# Side-chain changes in a minibinder modeled against a Rothia VRR-NUC protein

The starting design was an 80-residue helical minibinder directed at a VRR-NUC domain-containing protein from Rothia. All structures and binding outcomes described here were computed, not measured.

Target sequence: MNRTPLEKDVEKYLSKQCIKRRWLSYKFLSSETGVPDRIVILPGGEVWFLEIKRARGGRVSARQKHVINKLTTIGANVAVLYGHEGVTQWLAERDRS

Starting binder: SLEAAAERLFNLSERLIKQIEAATGARQRRIFNRIQRLIKKLYRLKRRAIIAGDEHLTDEIQEYIDDAKSVQIDVILANQ

Here is the predicted structure of the unmutated complex.
Amino acid sequence: MNRTPLEKDVEKYLSKQCIKRRWLSYKFLSSETGVPDRIVILPGGEVWFLEIKRARGGRVSARQKHVINKLTTIGANVAVLYGHEGVTQWLAERDRS
Amino acid sequence: SLEAAAERLFNLSERLIKQIEAATGARQRRIFNRIQRLIKKLYRLKRRAIIAGDEHLTDEIQEYIDDAKSVQIDVILANQ
């Protein structure tokens, strides 16, 4: 089907790519609103907080922006990935580093 | 058609969210109310998608409902 992928479809894509690489990927649930809802852990222990959005109309709320800014300021690895293309680009960047 | 109706409401949702994020005062309140009416229309569209057995469209409509509600929450919190 040529329908626009949903956020959940993008999340499944990321999960499959992590399994292929033997990276850990967990759904992350926090008591604080706005925390990114996906954690990926690379070999060596590098941790990424990921917010996954669908490509069309994907929206980062004000509370999510606030938490992402705090994570960035304190030096955590955090990214917002839009659609399969955003995930693919992020994967390529990690594969090269 | 169901697909055409969905396209119209999804486009409207994207436009209203951008507009309300740039708005304050009375204009923001008016757009807030338009978003509330849009959410009602999205729920009606979702029922049509469920009856049609279109699971992907049903889920897609729900994601737009969630986004519309989320922006309303952002506006409420920003005005406290």

The design lay across a basic surface made largely of loops. On binder helix 1, E7, N11 and E14 engaged target R56, and E21 paired with target R59. Binder helix 3 ran from target R3, T4 and L6, past R54 and R59, to S61 and A62, while binder D54, in a loop, paired with target R3.

Each step introduced mutations into the best binder so far, called the reference, and was compared with it.

## Helices 1 and 3 against the target loops

In step 1, the E14D/D54G/V71I variant's predicted engagement with the target weakened. The shorter D14 kept the salt bridge to target R56 but no longer packed against target G57, and glycine at 54 gave up the salt bridge to target R3. Binder I71 rested on target R59 as valine had, while binder H56 lost its hydrogen bond to the target T4 backbone. These losses plausibly added up.

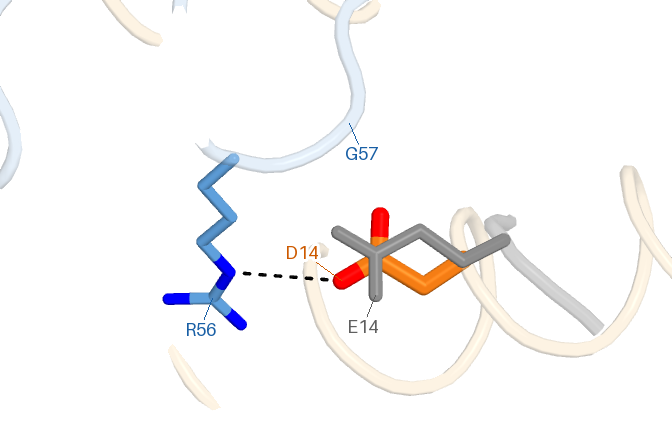
E14D near target R56 and G57, with the old side chain in gray, the new one in orange and target residues in blue. In every panel, a dashed line is a polar contact in that particular model; the discussion ignores those that don't recur across predictions.

With E7D/E60N/E63W, in step 2, the complex was predicted to be far less stable. In the reference, binder E7 paired with target R56 and E60 lay against target L6. Binder E63 packed against target L6 and E7, hydrogen-bonded to the latter's backbone and paired with target R54. The variant could not be placed reliably, so its contacts were unknown.

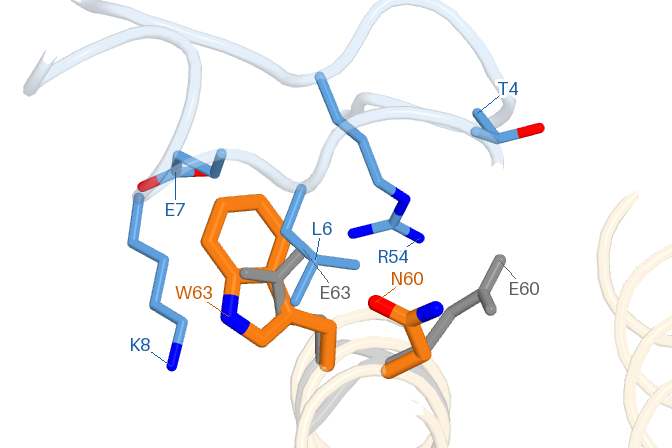
E63W and E60N laid onto the earlier design's pose, near target L6, E7 and R54.

Step 3, H56Y, was harmful to predicted binding. Like histidine, tyrosine packed against target R3 and L6 and hydrogen-bonded to the target T4 backbone, so the contacts did not explain the decline.

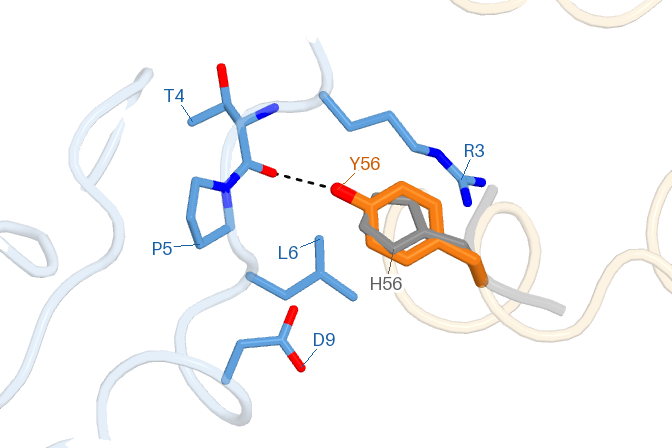
H56Y beside target R3, T4 and L6.

With F10I, in step 4, the binder was expected to bind far worse. Binder F10 had only grazed target R56, yet exchanging its ring for a branched side chain left no dependable pose. So light a contact did not account for the result.

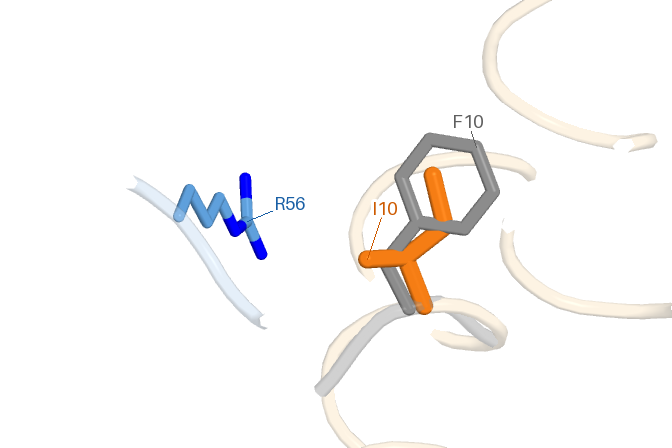
F10I laid onto the earlier design's pose, beside target R56.

In step 5, E63D gave a much poorer predicted interface than the reference, again without a reliable pose. Aspartate keeps the charge but is one methylene shorter, which suggested that position 63 needed glutamate's reach to lie against target L6 and meet the target E7 backbone.

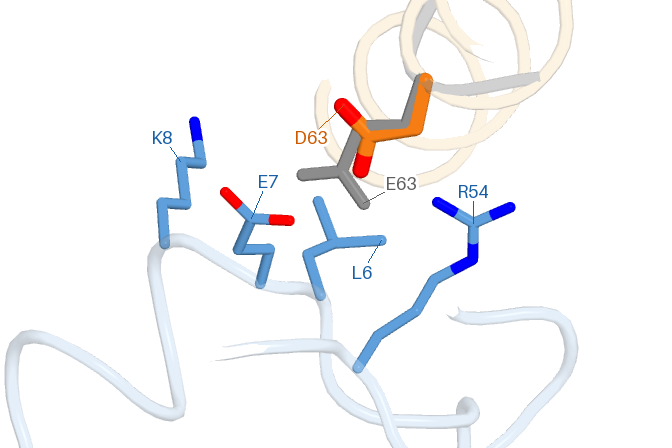
E63D laid onto the earlier design's pose, near target L6, E7 and R54.

## The two ends of helix 3

In step 6, the L77E variant's engagement with the target was predicted to strengthen. Leucine had made no lasting target contact, whereas glutamate formed a salt bridge with target R63. This single mutation apparently extended the interface by offering an acid to a nearby arginine. The variant became the reference.

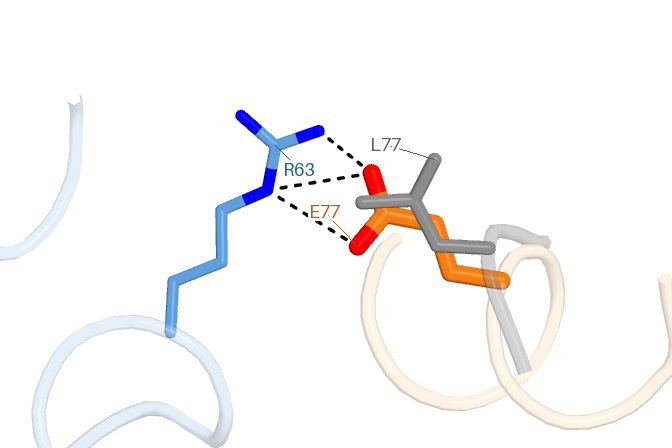
L77E beside target R63.

With N11D/H56L, in step 7, the modeled complex was much less stable. Binder D11 turned a hydrogen bond with target R56 into a salt bridge. However, L56 retained only the packing against target R3, losing target L6 and the T4 backbone bond, which a leucine side chain cannot form. Binder E63 also stopped packing against target E7. These losses probably outweighed the new charge pair.

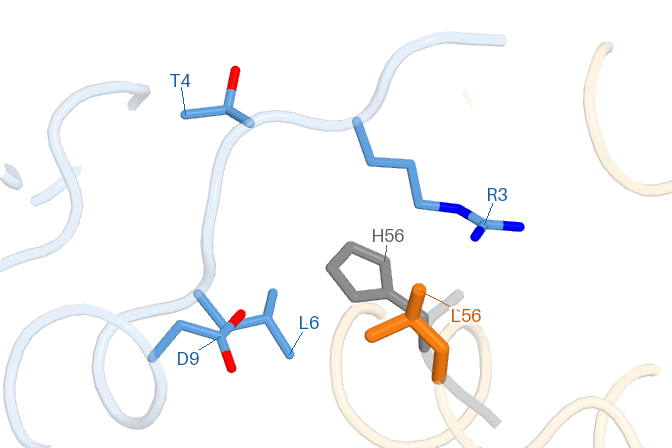
H56L near target R3, T4 and L6.

Step 8, L45I/H56Y/V71A, made little difference to predicted binding. Binder position 45, on helix 2, had no steady target contact with either side chain. Y56 reproduced the histidine contacts, and the small A71 only brushed target R59. Why the cost of H56Y alone did not recur was unclear, and the reference was retained.

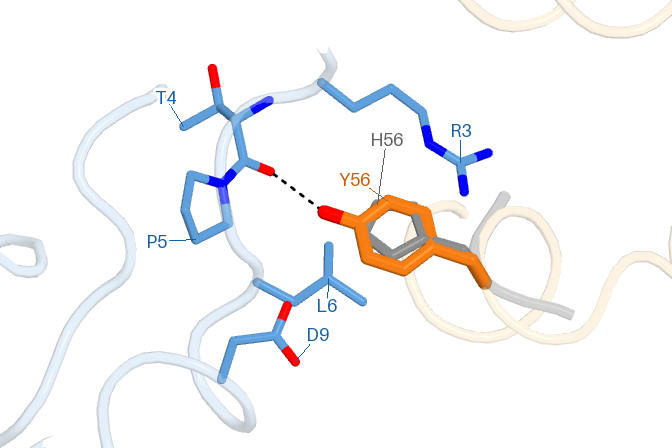
H56Y with target R3, T4, P5 and L6.

With S13A/H56Y/S70D, in step 9, the binder was expected to bind less well. Binder position 13 stayed out of the interface, and Y56 again matched histidine's contacts. D70 gave up serine's hydrogen bond to target R59 and did not pair with it, despite the complementary charge. The separate effects were unresolved.

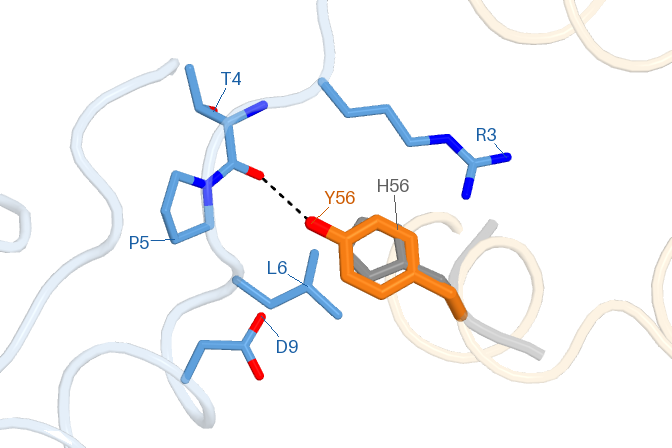
H56Y among target R3, T4, L6 and D9.

## The arginine-rich loop and the patch around target L6

In step 10, Y64W/S70D gave a poorer predicted interface than the reference. Binder Y64 had packed against target R54 and hydrogen-bonded to target R56, whereas tryptophan only skimmed R54. D70 traded the bond to target R59 for a salt bridge with target R63. On binder helix 1, F10 gained packing against target R56 and G57, but N11 and E14 lost their polar links to R56, and E14 left G57. The larger ring may have disturbed how the two helices shared this loop.

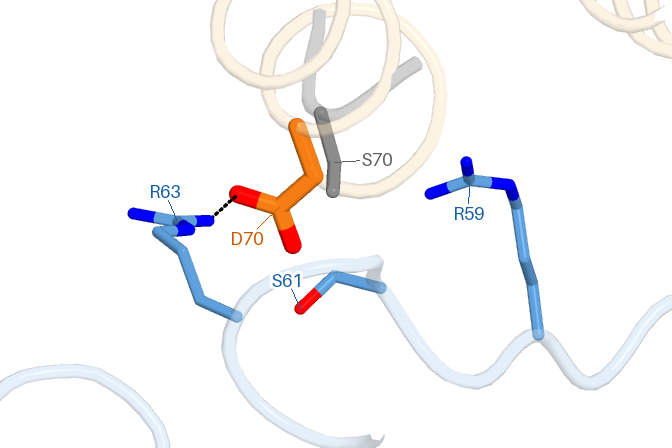
S70D near target R59, S61 and R63.

In step 11, the Y64E/S70W/V71Y variant's predicted engagement fell sharply, and no trustworthy pose emerged. The mutations removed the ring that met target R54 and R56 and put bulky aromatics where small residues had met target R59. Either lost packing or crowding could have been responsible.

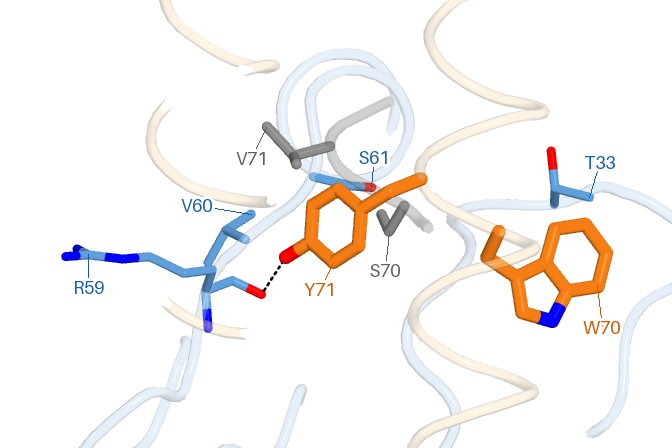
V71Y and S70W near target R59, V60 and S61.

With E21D/H56E/E77Q, in step 12, the complex was predicted to be far less stable. Binder D21 still paired with target R59, and both E56 and binder E3 formed salt bridges to target R3. However, position 56 lost its packing and backbone bond, neutral Q77 let go of target R63, and binder S70 lost its bond to target R59. Added charge pairing at target R3 apparently did not compensate.

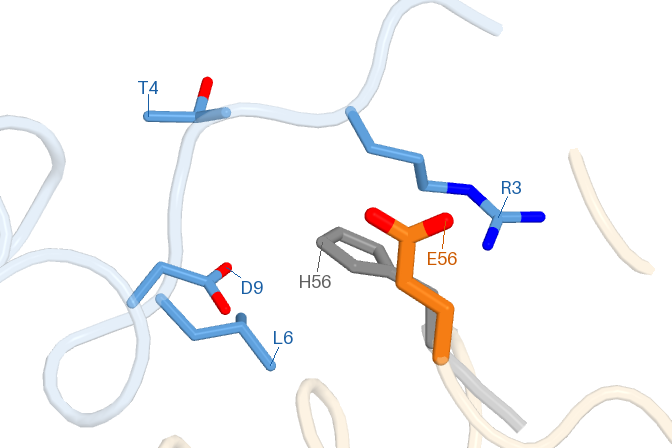
H56E beside target R3, T4 and L6.

Step 13, Y64E/D67W, was very harmful to predicted binding. It replaced both the ring that packed against target R54 and the aspartate that paired with it. With no reliable pose, the two effects could not be separated.

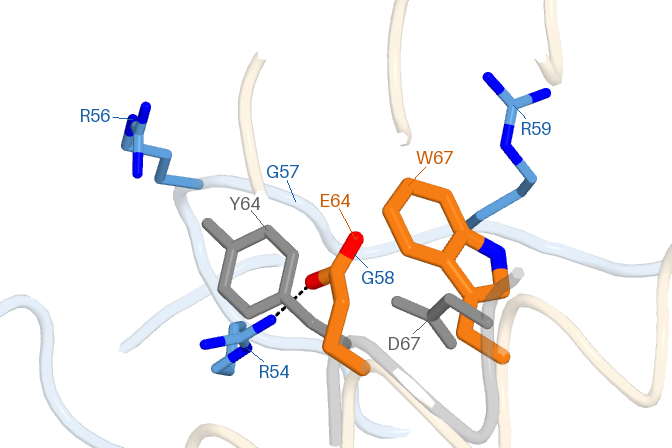
D67W and Y64E near target R54, R56, G57 and R59.

With H56W/Y64N, in step 14, the binder was expected to bind much worse, and its position on the target was uncertain. Tryptophan may have been too large for the site at target R3, T4 and L6, or asparagine too small to replace tyrosine against target R54 and R56.

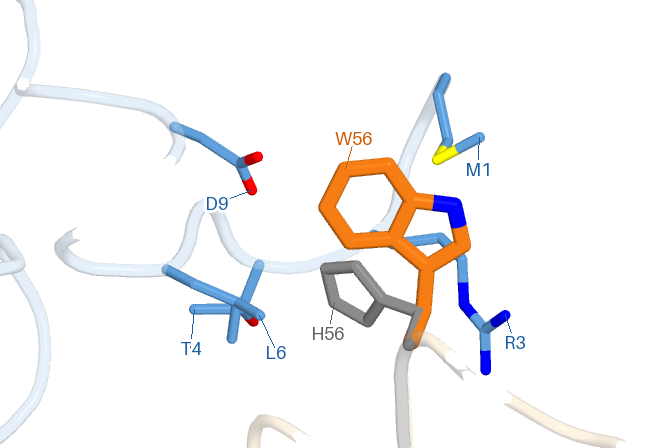
H56W laid onto the earlier design's pose, near target R3, T4 and L6.

In step 15, F10I/H56Y/V71A gave a better predicted interface and became the reference. Binder Y56 kept histidine's contacts and added packing against target T4, while I10 and A71 only brushed target R56 and R59, respectively. Binder Y64 shifted its hydrogen bond to the backbone of target R56, and D67 gained packing against target R59. Because F10I and H56Y had each been unfavorable alone, the gain seemed to depend on the combination, perhaps through a small change in how the binder sat.

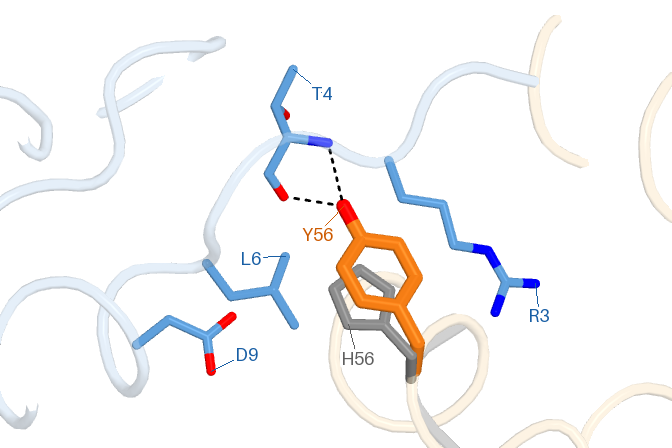
H56Y next to target R3, T4, L6 and D9.

## The middle of helix 3 and its neighbors

In step 16, the E63W variant's predicted engagement dropped steeply, leaving no dependable pose. Glutamate had packed against target E7, bonded to its backbone and paired with target R54. Together with E63D, this suggested that the site suited a long, slender acid better than either a short one or a bulky ring.

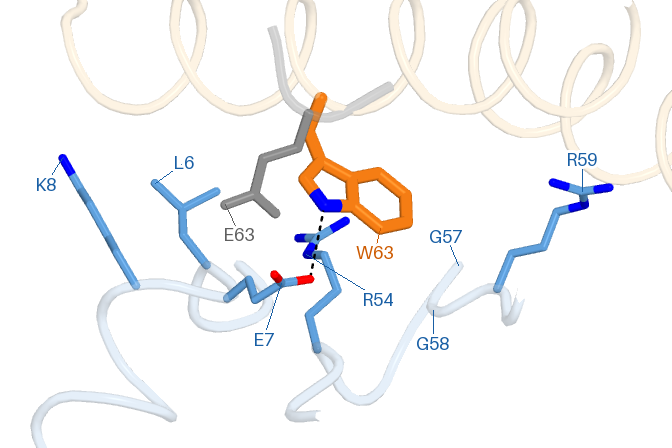
E63W near target L6, E7, K8 and R54.

With I10Y/D67E, in step 17, the modeled complex was far less stable. Binder Y10 packed against target R56 and bonded to its backbone, while E67 kept the target R54 salt bridge but stopped packing against target R59. Binder E3 and E60 gained salt bridges to target R3, and Y56 bonded to target D9. However, binder E14 lost its pairing with target R56, and Y56 and Y64 lost their backbone bonds to target T4 and R56. The larger side chains may have displaced a better arrangement.

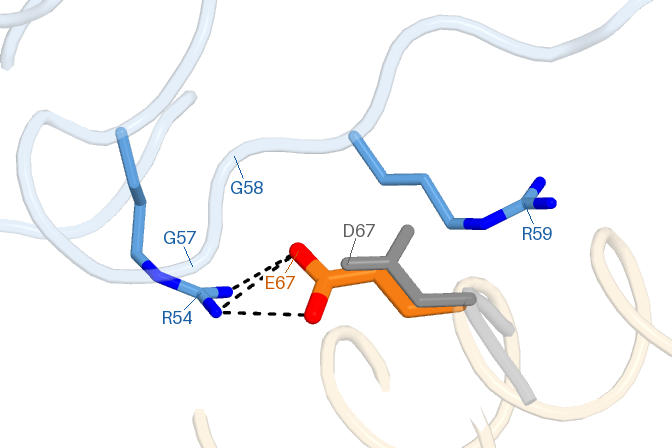
D67E near target R54, G57 and R59.

Step 18, D67N/S70D, benefited predicted binding and was carried forward. Binder N67 gave up the target R54 salt bridge but hydrogen-bonded to the target G57 backbone and stayed against R59. D70 lost serine's bond and only grazed target R59 and S61. Target R54 lost its pairing with binder E63 but gained a hydrogen bond from Y56 and packing from E60. Binder D59 shifted its packing from target K8 to L6, and E63 stopped packing against target E7. An amide, which can donate a hydrogen bond, may have suited the exposed loop backbone, although neither mutation was tested alone.

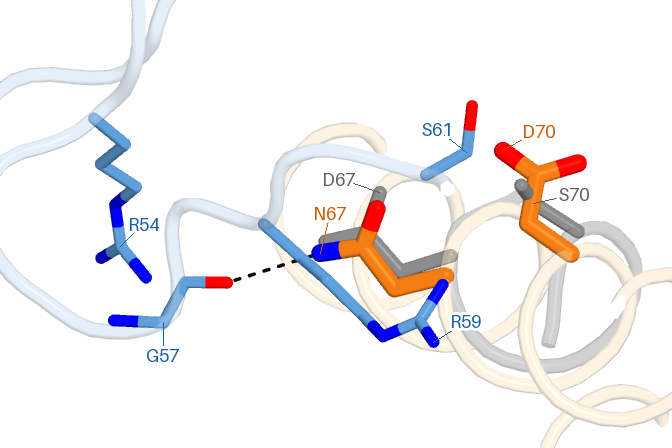
D67N and S70D near target R54, G57, R59 and S61.

With I10Y/Y56D/A68L, in step 19, the binder was expected to bind far worse. The short D56 only skimmed target R3 and L6, giving up tyrosine's packing and its bonds to target T4 and R54. Binder L68 made no steady target contact. Y10 packed against target R56 and G57 and bonded to the G57 backbone, but binder N11 and E14 lost their links to R56, and Y64 left G57. As in step 17, Y10 appeared to compete with its neighbors for this loop.

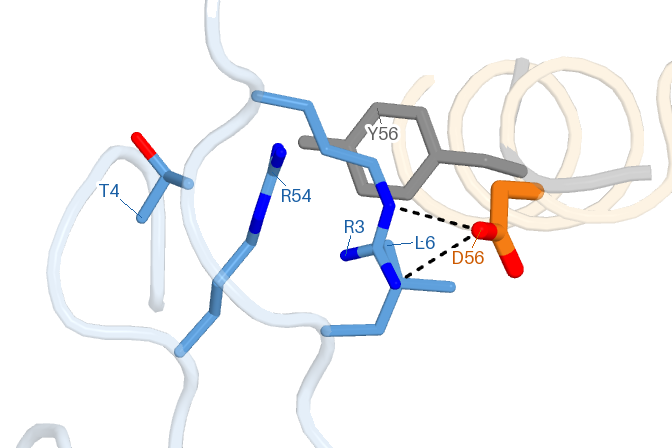
Y56D near target R3, T4, L6 and R54.

## The resulting interface

The best design came from step 18 and carried F10I/H56Y/D67N/S70D/V71A/L77E. It was predicted to bind far better than the starting design, with a confidently modeled interface.

Final binder: SLEAAAERLINLSERLIKQIEAATGARQRRIFNRIQRLIKKLYRLKRRAIIAGDEYLTDEIQEYIDNAKDAQIDVIEANQ

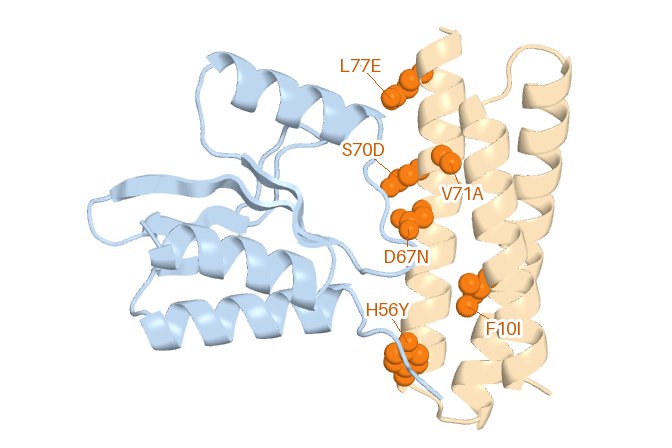
The final complex, with the target in pale blue, the binder in pale orange and side chains that differ from the start as orange spheres.

The predictions favored acids facing the target's basic residues: binder E7 and E14, supported by N11, at target R56; E21 and D74 at R59; D59 at K8; E60 at R54; and E77 at R63. They also favored packing combined with backbone hydrogen bonds. Binder E63 provided this at target L6 and E7, N67 at R59 and G57, and D74 at S61 and A62. Binder position 56 suited a polar ring against target R3, T4 and L6, with tyrosine favored only alongside I10 and A71. Every variant that replaced binder Y64, which finally lay against target G57, fared worse.

The predictions argued against shortening or enlarging binder E63. From combined mutations, they also cautioned against leucine or acids at 56, tyrosine at 10, and bulky aromatics at 67, 70 and 71. New salt bridges were not favored when they came at the cost of packing and backbone hydrogen bonds.